The target is an ester cyclase from the Terrabacteria group of bacteria, and the sequence used may be one domain of the protein. The site is a largely helical surface, bordered by loops, that mixes small nonpolar side chains with charged ones. The binder is a nanobody, numbered sequentially along its chain, as is the target. All structures and binding effects here are computed estimates that only experiments could confirm.

Target sequence: MFDKKANIAAQEAFGEAVNTGDLDAFDGLVDPKSVDHDPAPGQQPGPEGYKQFFTEMRTAFPDLHIEVENLVADDDQVAFAYTLTGTHEGPFQGHEATGKSVQVRGLQISRFADGKLTERWGSTDEVGILTQLGVN

Starting nanobody: DVQLQASGGGSVQAGGSLRLSCVASQNVSDIPVMGWYRQVPGSQRERVALIIFGGTNYAGSVEGRFTISRDNAKNSIYLQMNNLKPEDSAVYYCRAFFLGSYWGQGTQVTVSS

Predicted structure:
Amino acid sequence: MFDKKANIAAQEAFGEAVNTGDLDAFDGLVDPKSVDHDPAPGQQPGPEGYKQFFTEMRTAFPDLHIEVENLVADDDQVAFAYTLTGTHEGPFQGHEATGKSVQVRGLQISRFADGKLTERWGSTDEVGILTQLGVN
Amino acid sequence: DVQLQASGGGSVQAGGSLRLSCVASQNVSDIPVMGWYRQVPGSQRERVALIIFGGTNYAGSVEGRFTISRDNAKNSIYLQMNNLKPEDSAVYYCRAFFLGSYWGQGTQVTVSS
């Protein structure tokens, strides 16, 4: 099917779920057998992995925000660059809240089928986060 | 741009049913992700249901009671709301993701004890 628009819409809905903390929306947006090629340590497969990851991120950064800066897509995949921002108000990777704000770059490629995420490659500048928090 | 017009709100007693309708300016068969959200005064809008090409997704508080559907012939999506409870009282909004996010006007649902 000619799904570029569907893939972009699904990615937009995923971003909305992250930015609002409505993480149960992932059950409709992420394939249960989805593969993350760059998983967080201990990340479960499928929507549960993303719920756990973003629960942890939003605990550490309650104002977590992902802003898409540039995006390309075809009928198979969406690739985009984003800015991640947040204020460190909870535990993050073993570090107690510092009260400092972070702003880092990330990039991701997402593969979709039938409007659901099936594969992801991606990286966020985690060294940049730790540096801006002053803990590395 | 997508224009959305929601209707079908009203007052019912607890245990009753209502069906909300949302007509889109684009063919709904071409809009990959649509849904219903609701808002009580003083709170954020919350997801009630999403409909995508491969399925549906519901908030836990409405699962089993509400059903979202598409009707391509009438260029609409619907929310069938059964076994309504007072906590379902809210302004309901339809929404579309289609190269951006678009909202309809709200329609009030009031469920009395």
């Amino acid at each position: 099917m000619f799904d570029k628009k569907a893939n972009i819409a699904a990615q937009e809905a995923f971003g909305e779920a992250v930015n609002t903390g409505d993480l149960d929306a992932f059950d409709g947006l992420v394939d249960p057998k989805s593969v993350d090629h760059d998983p967080a340590p201990g990340q479960q497969p499928g929507p549960e992995g993303y719920k756990q990851f973003f629960t942890e991120m939003r605990t550490a950064f309650p104002d977590l925000h992902i802003e898409v800066e540039n995006l390309v897509a075809d009928d198979d995949q969406v690739a985009f660059a984003y800015t991640l921002t947040g204020t460190h108000e909870g535990p993050f990777q073993g570090h107690e809240a510092t009260g400092k704000s972070v702003q880092v770059r990330g990039l991701q490629i997402s593969r979709f089928a039938d409007g659901k995420l099936t594969e992801r490659w991606g990286s966020t500048d985690e060294v940049g986060i730790l540096t801006q928090l002053g803990v590395n | 741009d997508v224009q959305l017009q929601a209707s079908g709100g009203g007052s019912v007693q607890a245990g009753g049913s209502l069906r909300l309708s949302c007509v889109a300016s684009q063919n709904v068969s071409d809009i990959p992700v649509m849904g219903w959200y609701r808002q009580v005064p003083g709170s954020q809008r919350e997801r009630v249901a999403l409909i995508i090409f491969g399925g549906t997704n519901y908030a836990g508080s409405v699962e089993g009671r509400f059903t979202i559907s598409r009707d391509n012939a009438k260029n609409s999506i619907y929310l069938q709301m059964n076994n309504l409870k007072p906590e379902d009282s809210a302004v309901y909004y339809c929404r579309a993701f289609f190269l951006g996010s678009y909202w309809g006007q709200g329609t009030q649902v009031t469920v009395s004890s």

In the starting model, nanobody P32 and V33 in CDR1 rest on target A9, and P32 also reaches target A6. In CDR2, I52 contacts target K116, F53 contacts target A6, and N57 meets target G28 while hydrogen bonding to the backbone of target D24. In CDR3, F97 covers target A9, E12, A13 and E16, with F98, L99 and G100 alongside. Nanobody R47 and R95 form salt bridges with target D22 and E16, respectively. Every swap is made in the nanobody, on the current lead, which at first is this design.

In round 1, the binder carrying I52L, F98M, L99I and G100E shows a large loss of predicted affinity compared with the current lead. The original residues contact target K116, K5, I8 and E12, respectively, but the variant cannot be placed reliably. Three swaps stay nonpolar, while G100E puts an acid where the backbone bonds to acidic target E12. Repulsion is plausible, though no swap is tested alone.

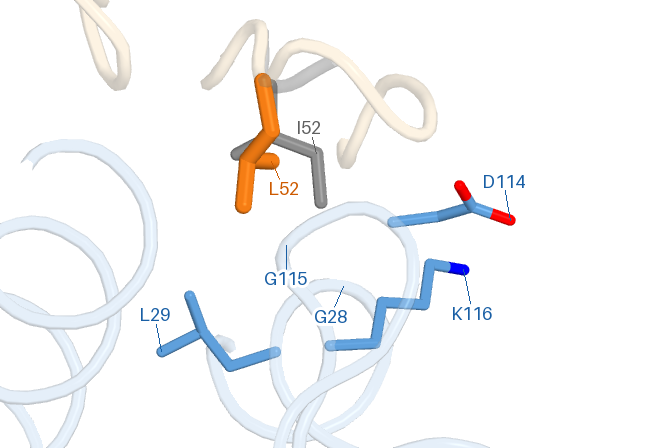
Swap I52L near target G28, L29 and K116, with the old side chain gray, the new one orange and target residues blue, as in all close-ups. Dashes in these pictures mark polar contacts in a single prediction; some don't hold up in repeat predictions, and the text doesn't count them.

In round 2, it would seem that P32Y, N57V and G100R leave predicted affinity far lower. No dependable binding geometry emerges. A bulky tyrosine may crowd target A6 and A9, valine cannot repeat the side-chain hydrogen bond to target D24, and arginine replaces a flexible glycine beside target E12. These effects cannot be separated.

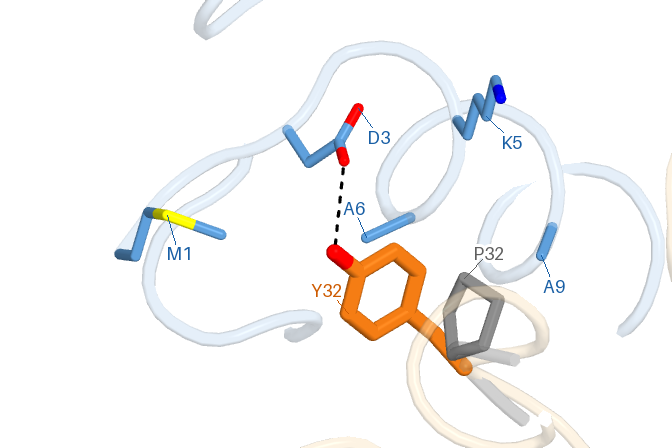
Swap P32Y beside target K5, A6 and A9.

As a result of M34V, G54E, N57S and F97L in round 3, much of the modelled affinity is lost, and the binder's position becomes uncertain. Nanobody M34 has no stable contact to give up, and G54 only grazes target D114 and K116. Possible costs include an acid near target D114, a shorter reach toward target D24, and removal of the ring covering target A9 and A13.

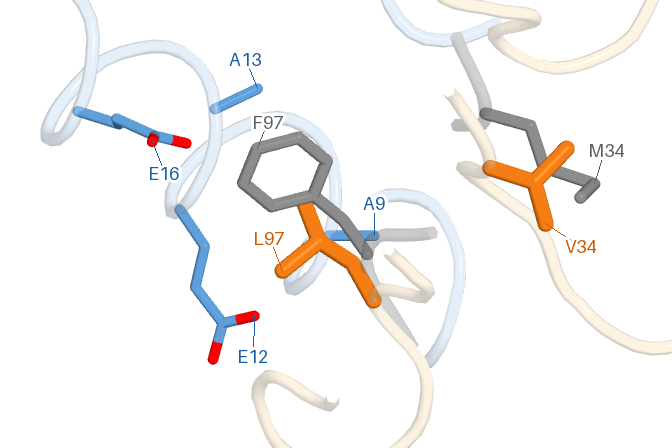
Swaps F97L and M34V, with target A9, E12, A13 and E16.

Round 4 tests F53S, F97R and L99K, and predicted affinity is greatly diminished versus the current lead. The original side chains lie on target A6, the A9 and A13 patch, and I8, and the replacements have no reliable placement. Polar and charged groups probably cover these nonpolar surfaces poorly, and the new lysine may also be repelled by target K5.

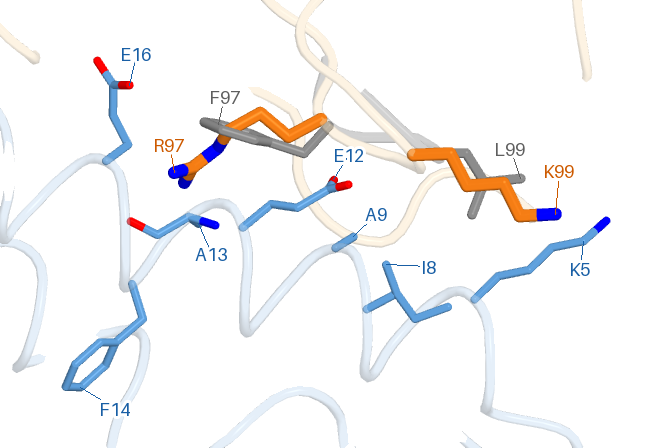
Swaps F97R and L99K laid onto the earlier design's pose, near target K5, I8, A9 and E12.

For I52F, F53Y, F97W and L99M in round 5, the computed outcome is strongly negative for binding. The contacts with target K116, A6, A9 and I8 give way to an unresolved interface. These swaps largely preserve hydrophobic character but add bulk or length, which suggests that shape matters as well.

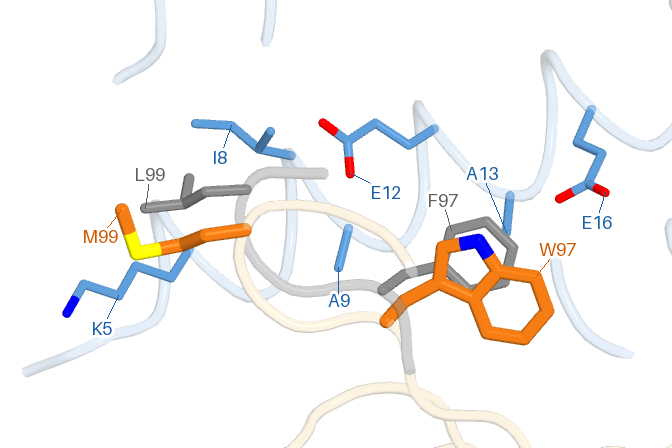
Swaps F97W and L99M against target I8, A9, E12 and A13.

In round 6, the binder carrying N57Y, F97D and G100E shows a steep drop in expected affinity, with no trustworthy model of the complex. The swaps put a large ring at the contact with target D24 and G28, and add acids where the nanobody faces target E12 and E16. Crowding and like-charge repulsion are both possible.

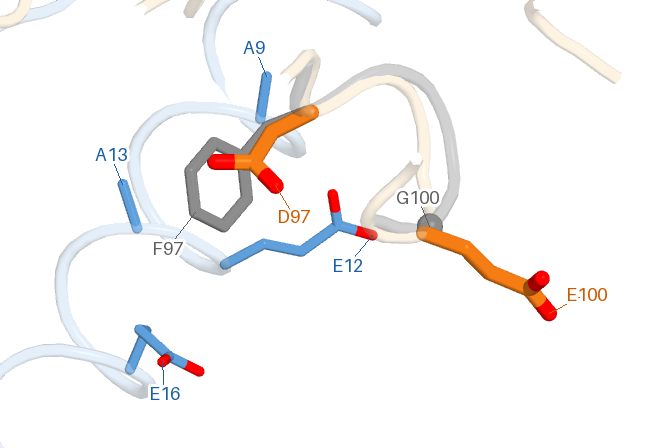
Swaps F97D and G100E laid onto the earlier design's pose, near target E12, A13 and E16.

In round 7, F53H and R95N appear to leave predicted affinity about where it was. Histidine gives up the contact with target A6 and only brushes target D114 and G115, while asparagine loses the salt bridge to target E16. New contacts from nanobody Y37 to target E16 and from nanobody Q44 to target T20 may compensate. The starting design remains the current lead.

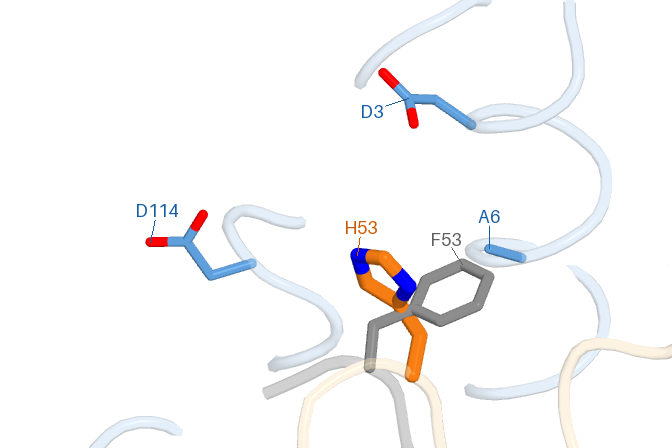
Swap F53H near target D3, A6 and D114.

As a result of N57Q alone in round 8, a great deal of predicted affinity is lost. Asparagine bonds to the backbone of target D24 and sits against target G28, whereas the glutamine variant finds no convincing position. The amide is retained, so the likely problem is a side chain too long for this close approach to the target backbone.

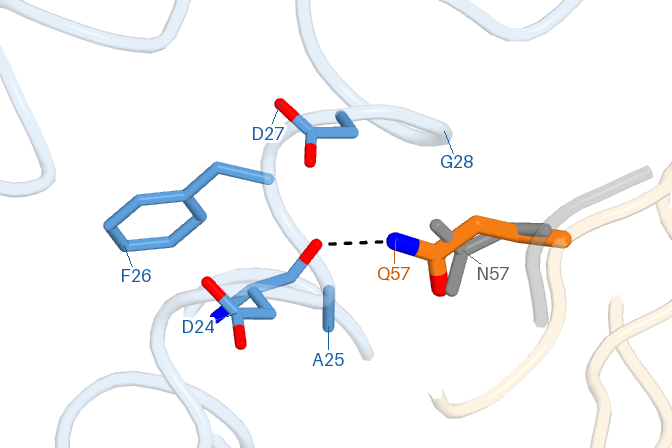
Swap N57Q beside target D24, A25 and G28.

Round 9 tests V33I and F53G, and predicted affinity improves over the current lead. Isoleucine keeps the contact with target A9, while glycine leaves target A6 and barely reaches target D114. Nanobody Y37 gains a hydrogen bond to target E16, and nanobody P32 and I52 now meet target K5 and G28, respectively. Nanobody R95 and F97 stop packing against target E16, although the salt bridge survives. The binder seems to settle slightly differently, and both swaps are carried forward.

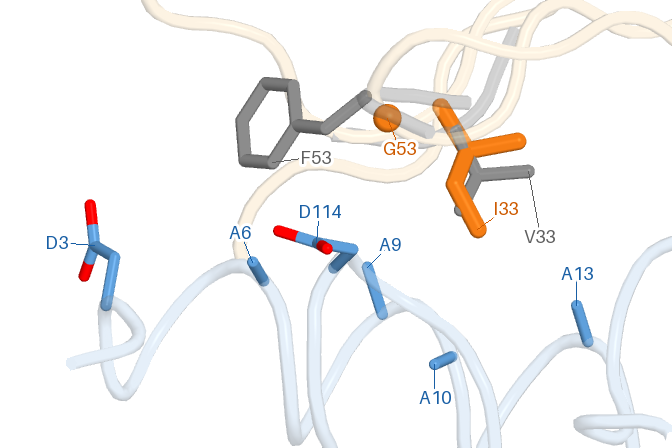
Swaps V33I and F53G near target A6, A9, A10 and D114.

For S29D, I33V, N57S and F98L in round 10, the computed outcome is heavily negative for binding. Nanobody position 29 stays off the target, valine still meets target A9, and leucine contacts target K5 more fully than phenylalanine does. Serine, however, loosens the contact with target G28, and nanobody Y37 loses its hydrogen bond to target E16. These losses may contribute, but do not clearly account for so large a drop.

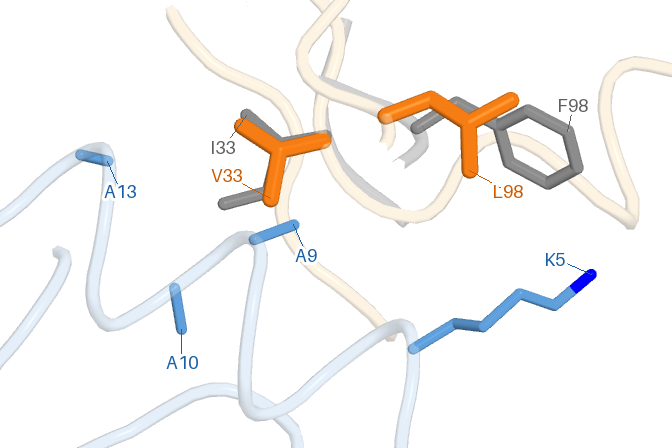
Swaps I33V and F98L, with target K5, A9, A10 and A13.

In round 11, the binder carrying only I33V shows a loss of predicted affinity compared with the current lead. Both side chains touch target A9, but with valine, nanobody Y37 loses its bond to target E16 and nanobody L99 its contact with target K5. The extra carbon of isoleucine probably helps seat the binder so that these other contacts can form, and I33 stays.

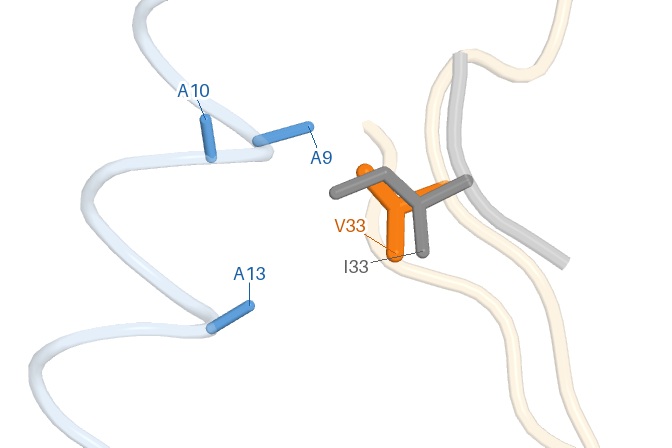
Swap I33V facing target A9, A10 and A13.

In round 12, it would seem that P32L, G54P, R95K and F97Y leave modelled affinity higher. Leucine keeps target A6 and trades target K5 and A9 for D114 and G115, and proline adds a contact with target D114. Lysine preserves the salt bridge to target E16, while tyrosine covers the same patch as phenylalanine and also packs against and hydrogen bonds to that glutamate. Nanobody I33 shifts from target A9 to A10. Better coverage of the target loop may help, but the credit cannot be divided, and all four swaps enter the current lead.

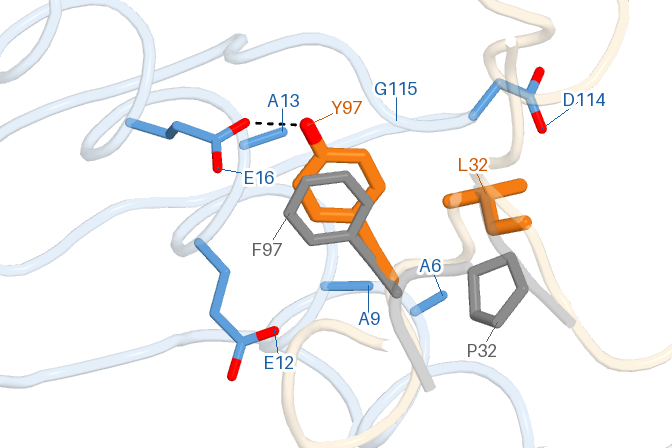
Swaps F97Y and P32L, with target A6, A9, E16, D114 and G115.

As a result of G53H and Y97I in round 13, predicted affinity falls sharply, and no reliable complex is obtained. Histidine adds bulk near target D114, and isoleucine removes the ring spanning target A9, E12, A13 and E16. Since histidine at position 53 is tolerated in round 7, the lost ring is the likelier cause, although the surroundings now differ.

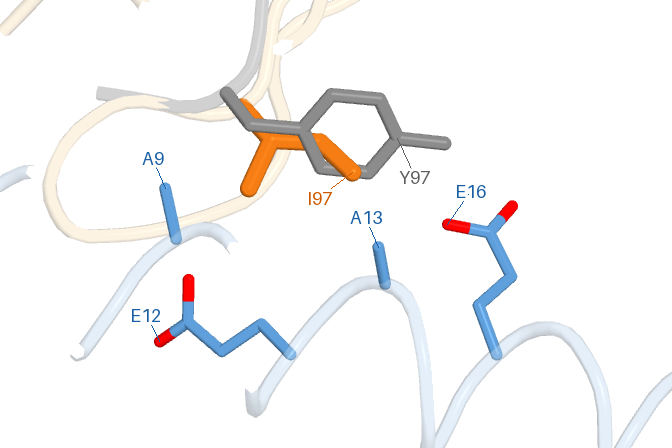
Swap Y97I over target A9, E12, A13 and E16.

Round 14 tests K95N and Y97N, and expected affinity is much diminished versus the current lead. The variant's placement is unresolved. Asparagine can reproduce neither the lysine's salt bridge to target E16 nor the ring's broad cover of the helix. Round 7 tolerates asparagine at position 95, which again points tentatively to position 97.

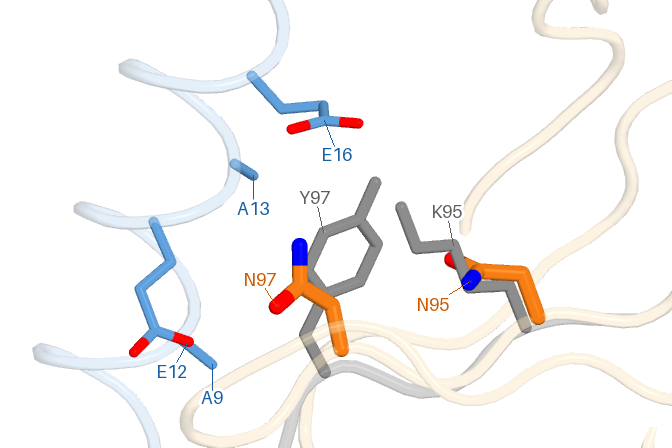
Swaps Y97N and K95N near target A9, E12, A13 and E16.

For F98L in round 15, the computed outcome is essentially flat for binding. Phenylalanine lies against target K5, whereas leucine makes no lasting contact. That nonpolar contact with the lysine therefore seems to contribute little, and the current lead is unchanged.

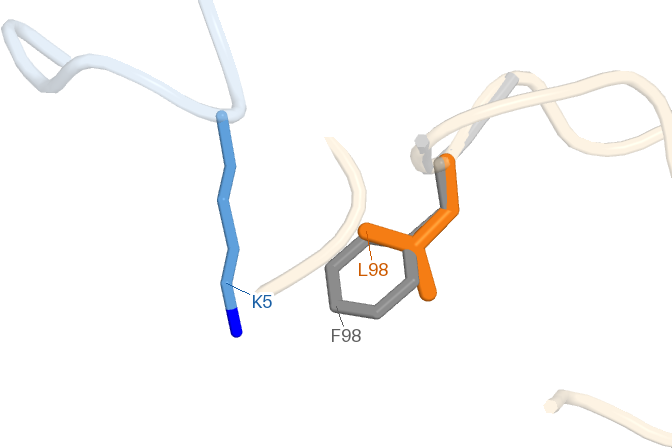
Swap F98L beside target K5.

In round 16, the binder carrying Y97F shows a gain in predicted affinity over the current lead. The ring still covers target A9, E12, A13 and E16, but without the hydrogen bond to E16, and nanobody Y37 now packs against that glutamate. The hydroxyl may cost more in desolvation or crowding than its bond returns. The swap is kept.

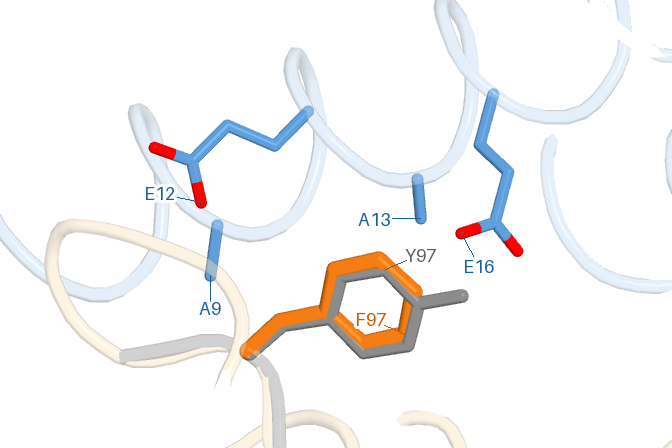
Swap Y97F against target A9, E12, A13 and E16.

In round 17, F97E and F98Q appear to leave predicted affinity far lower, with no credible binding arrangement. Glutamine replaces the ring beside target K5, and glutamate replaces the ring between target E12 and E16. Given the tolerance of position 98 in round 15, the probable cause is an acid placed among acids, with target A9 and A13 left poorly covered.

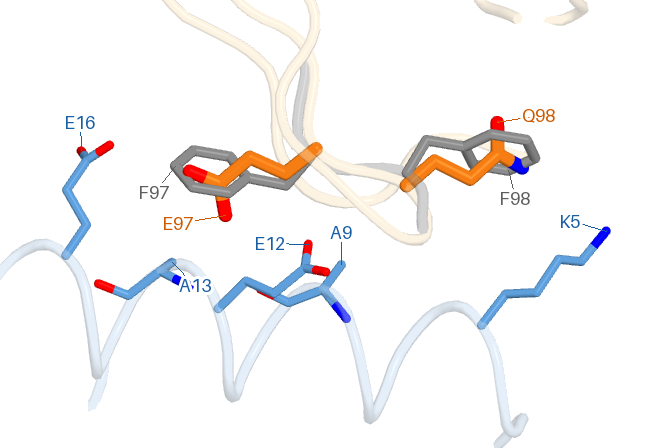
Swaps F97E and F98Q laid onto the earlier design's pose, near target K5, E12 and E16.

As a result of L32P, N57V and F98D in round 18, predicted affinity is gained. Proline leaves target D114 and G115 to contact target F2, K5, A6 and A9, valine keeps the contact with target G28, and aspartate replaces packing against target K5 with a salt bridge. Nanobody D30 gains a backbone hydrogen bond to that lysine and nanobody I33 regains target A9, while nanobody G100 loses its bond to target E12. Charge pairing and closer packing along the helix plausibly both help, though no swap is isolated. All three are carried forward.

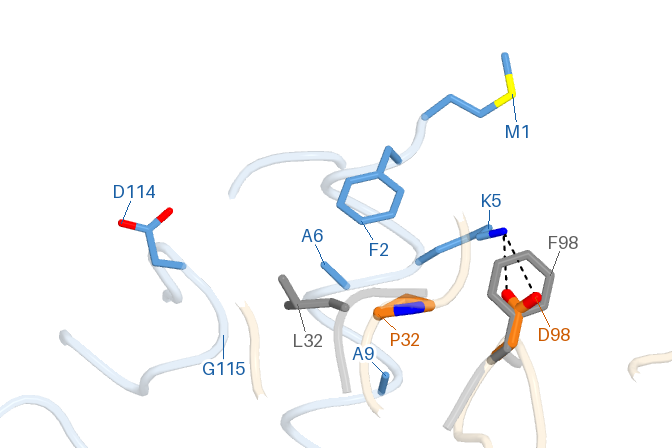
Swaps L32P and F98D near target F2, K5, A6 and A9.

The round 18 design is the best overall, with a confidently modelled interface and predicted binding far better than at the start. Its net swaps are V33I, F53G, G54P, N57V, R95K and F98D.

Final nanobody: DVQLQASGGGSVQAGGSLRLSCVASQNVSDIPIMGWYRQVPGSQRERVALIIGPGTVYAGSVEGRFTISRDNAKNSIYLQMNNLKPEDSAVYYCKAFDLGSYWGQGTQVTVSS

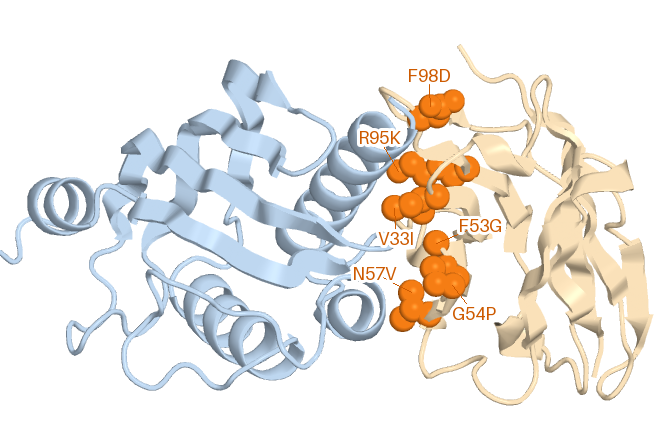
The final complex, with the target pale blue, the binder pale orange and side chains that differ from the start as orange spheres.

The predictions favor a closely fitted nonpolar core over target A6, A9, A10 and A13, supplied by nanobody P32, I33 and F97. Single swaps support isoleucine over valine at position 33 and phenylalanine over tyrosine at position 97. Nanobody L99 extends this core to target I8 and K5, I52 covers target G28, L29 and G115, and the compact V57 and P54 fit against target G28 and D114, respectively. Position 53 needs no large side chain.

Around the core, the favored design pairs nanobody R47 with target D22, K95 with target E16 and D98 with target K5, while nanobody Y37 and S101 hydrogen bond to target E16 and E12, respectively. The individual value of these pairings is less certain. The predictions argue against lengthening position 57 to glutamine and, on evidence from combined swaps, against acids facing target E12 and E16, charged residues at positions 99 and 100, and anything at position 97 other than a ring about the size of phenylalanine.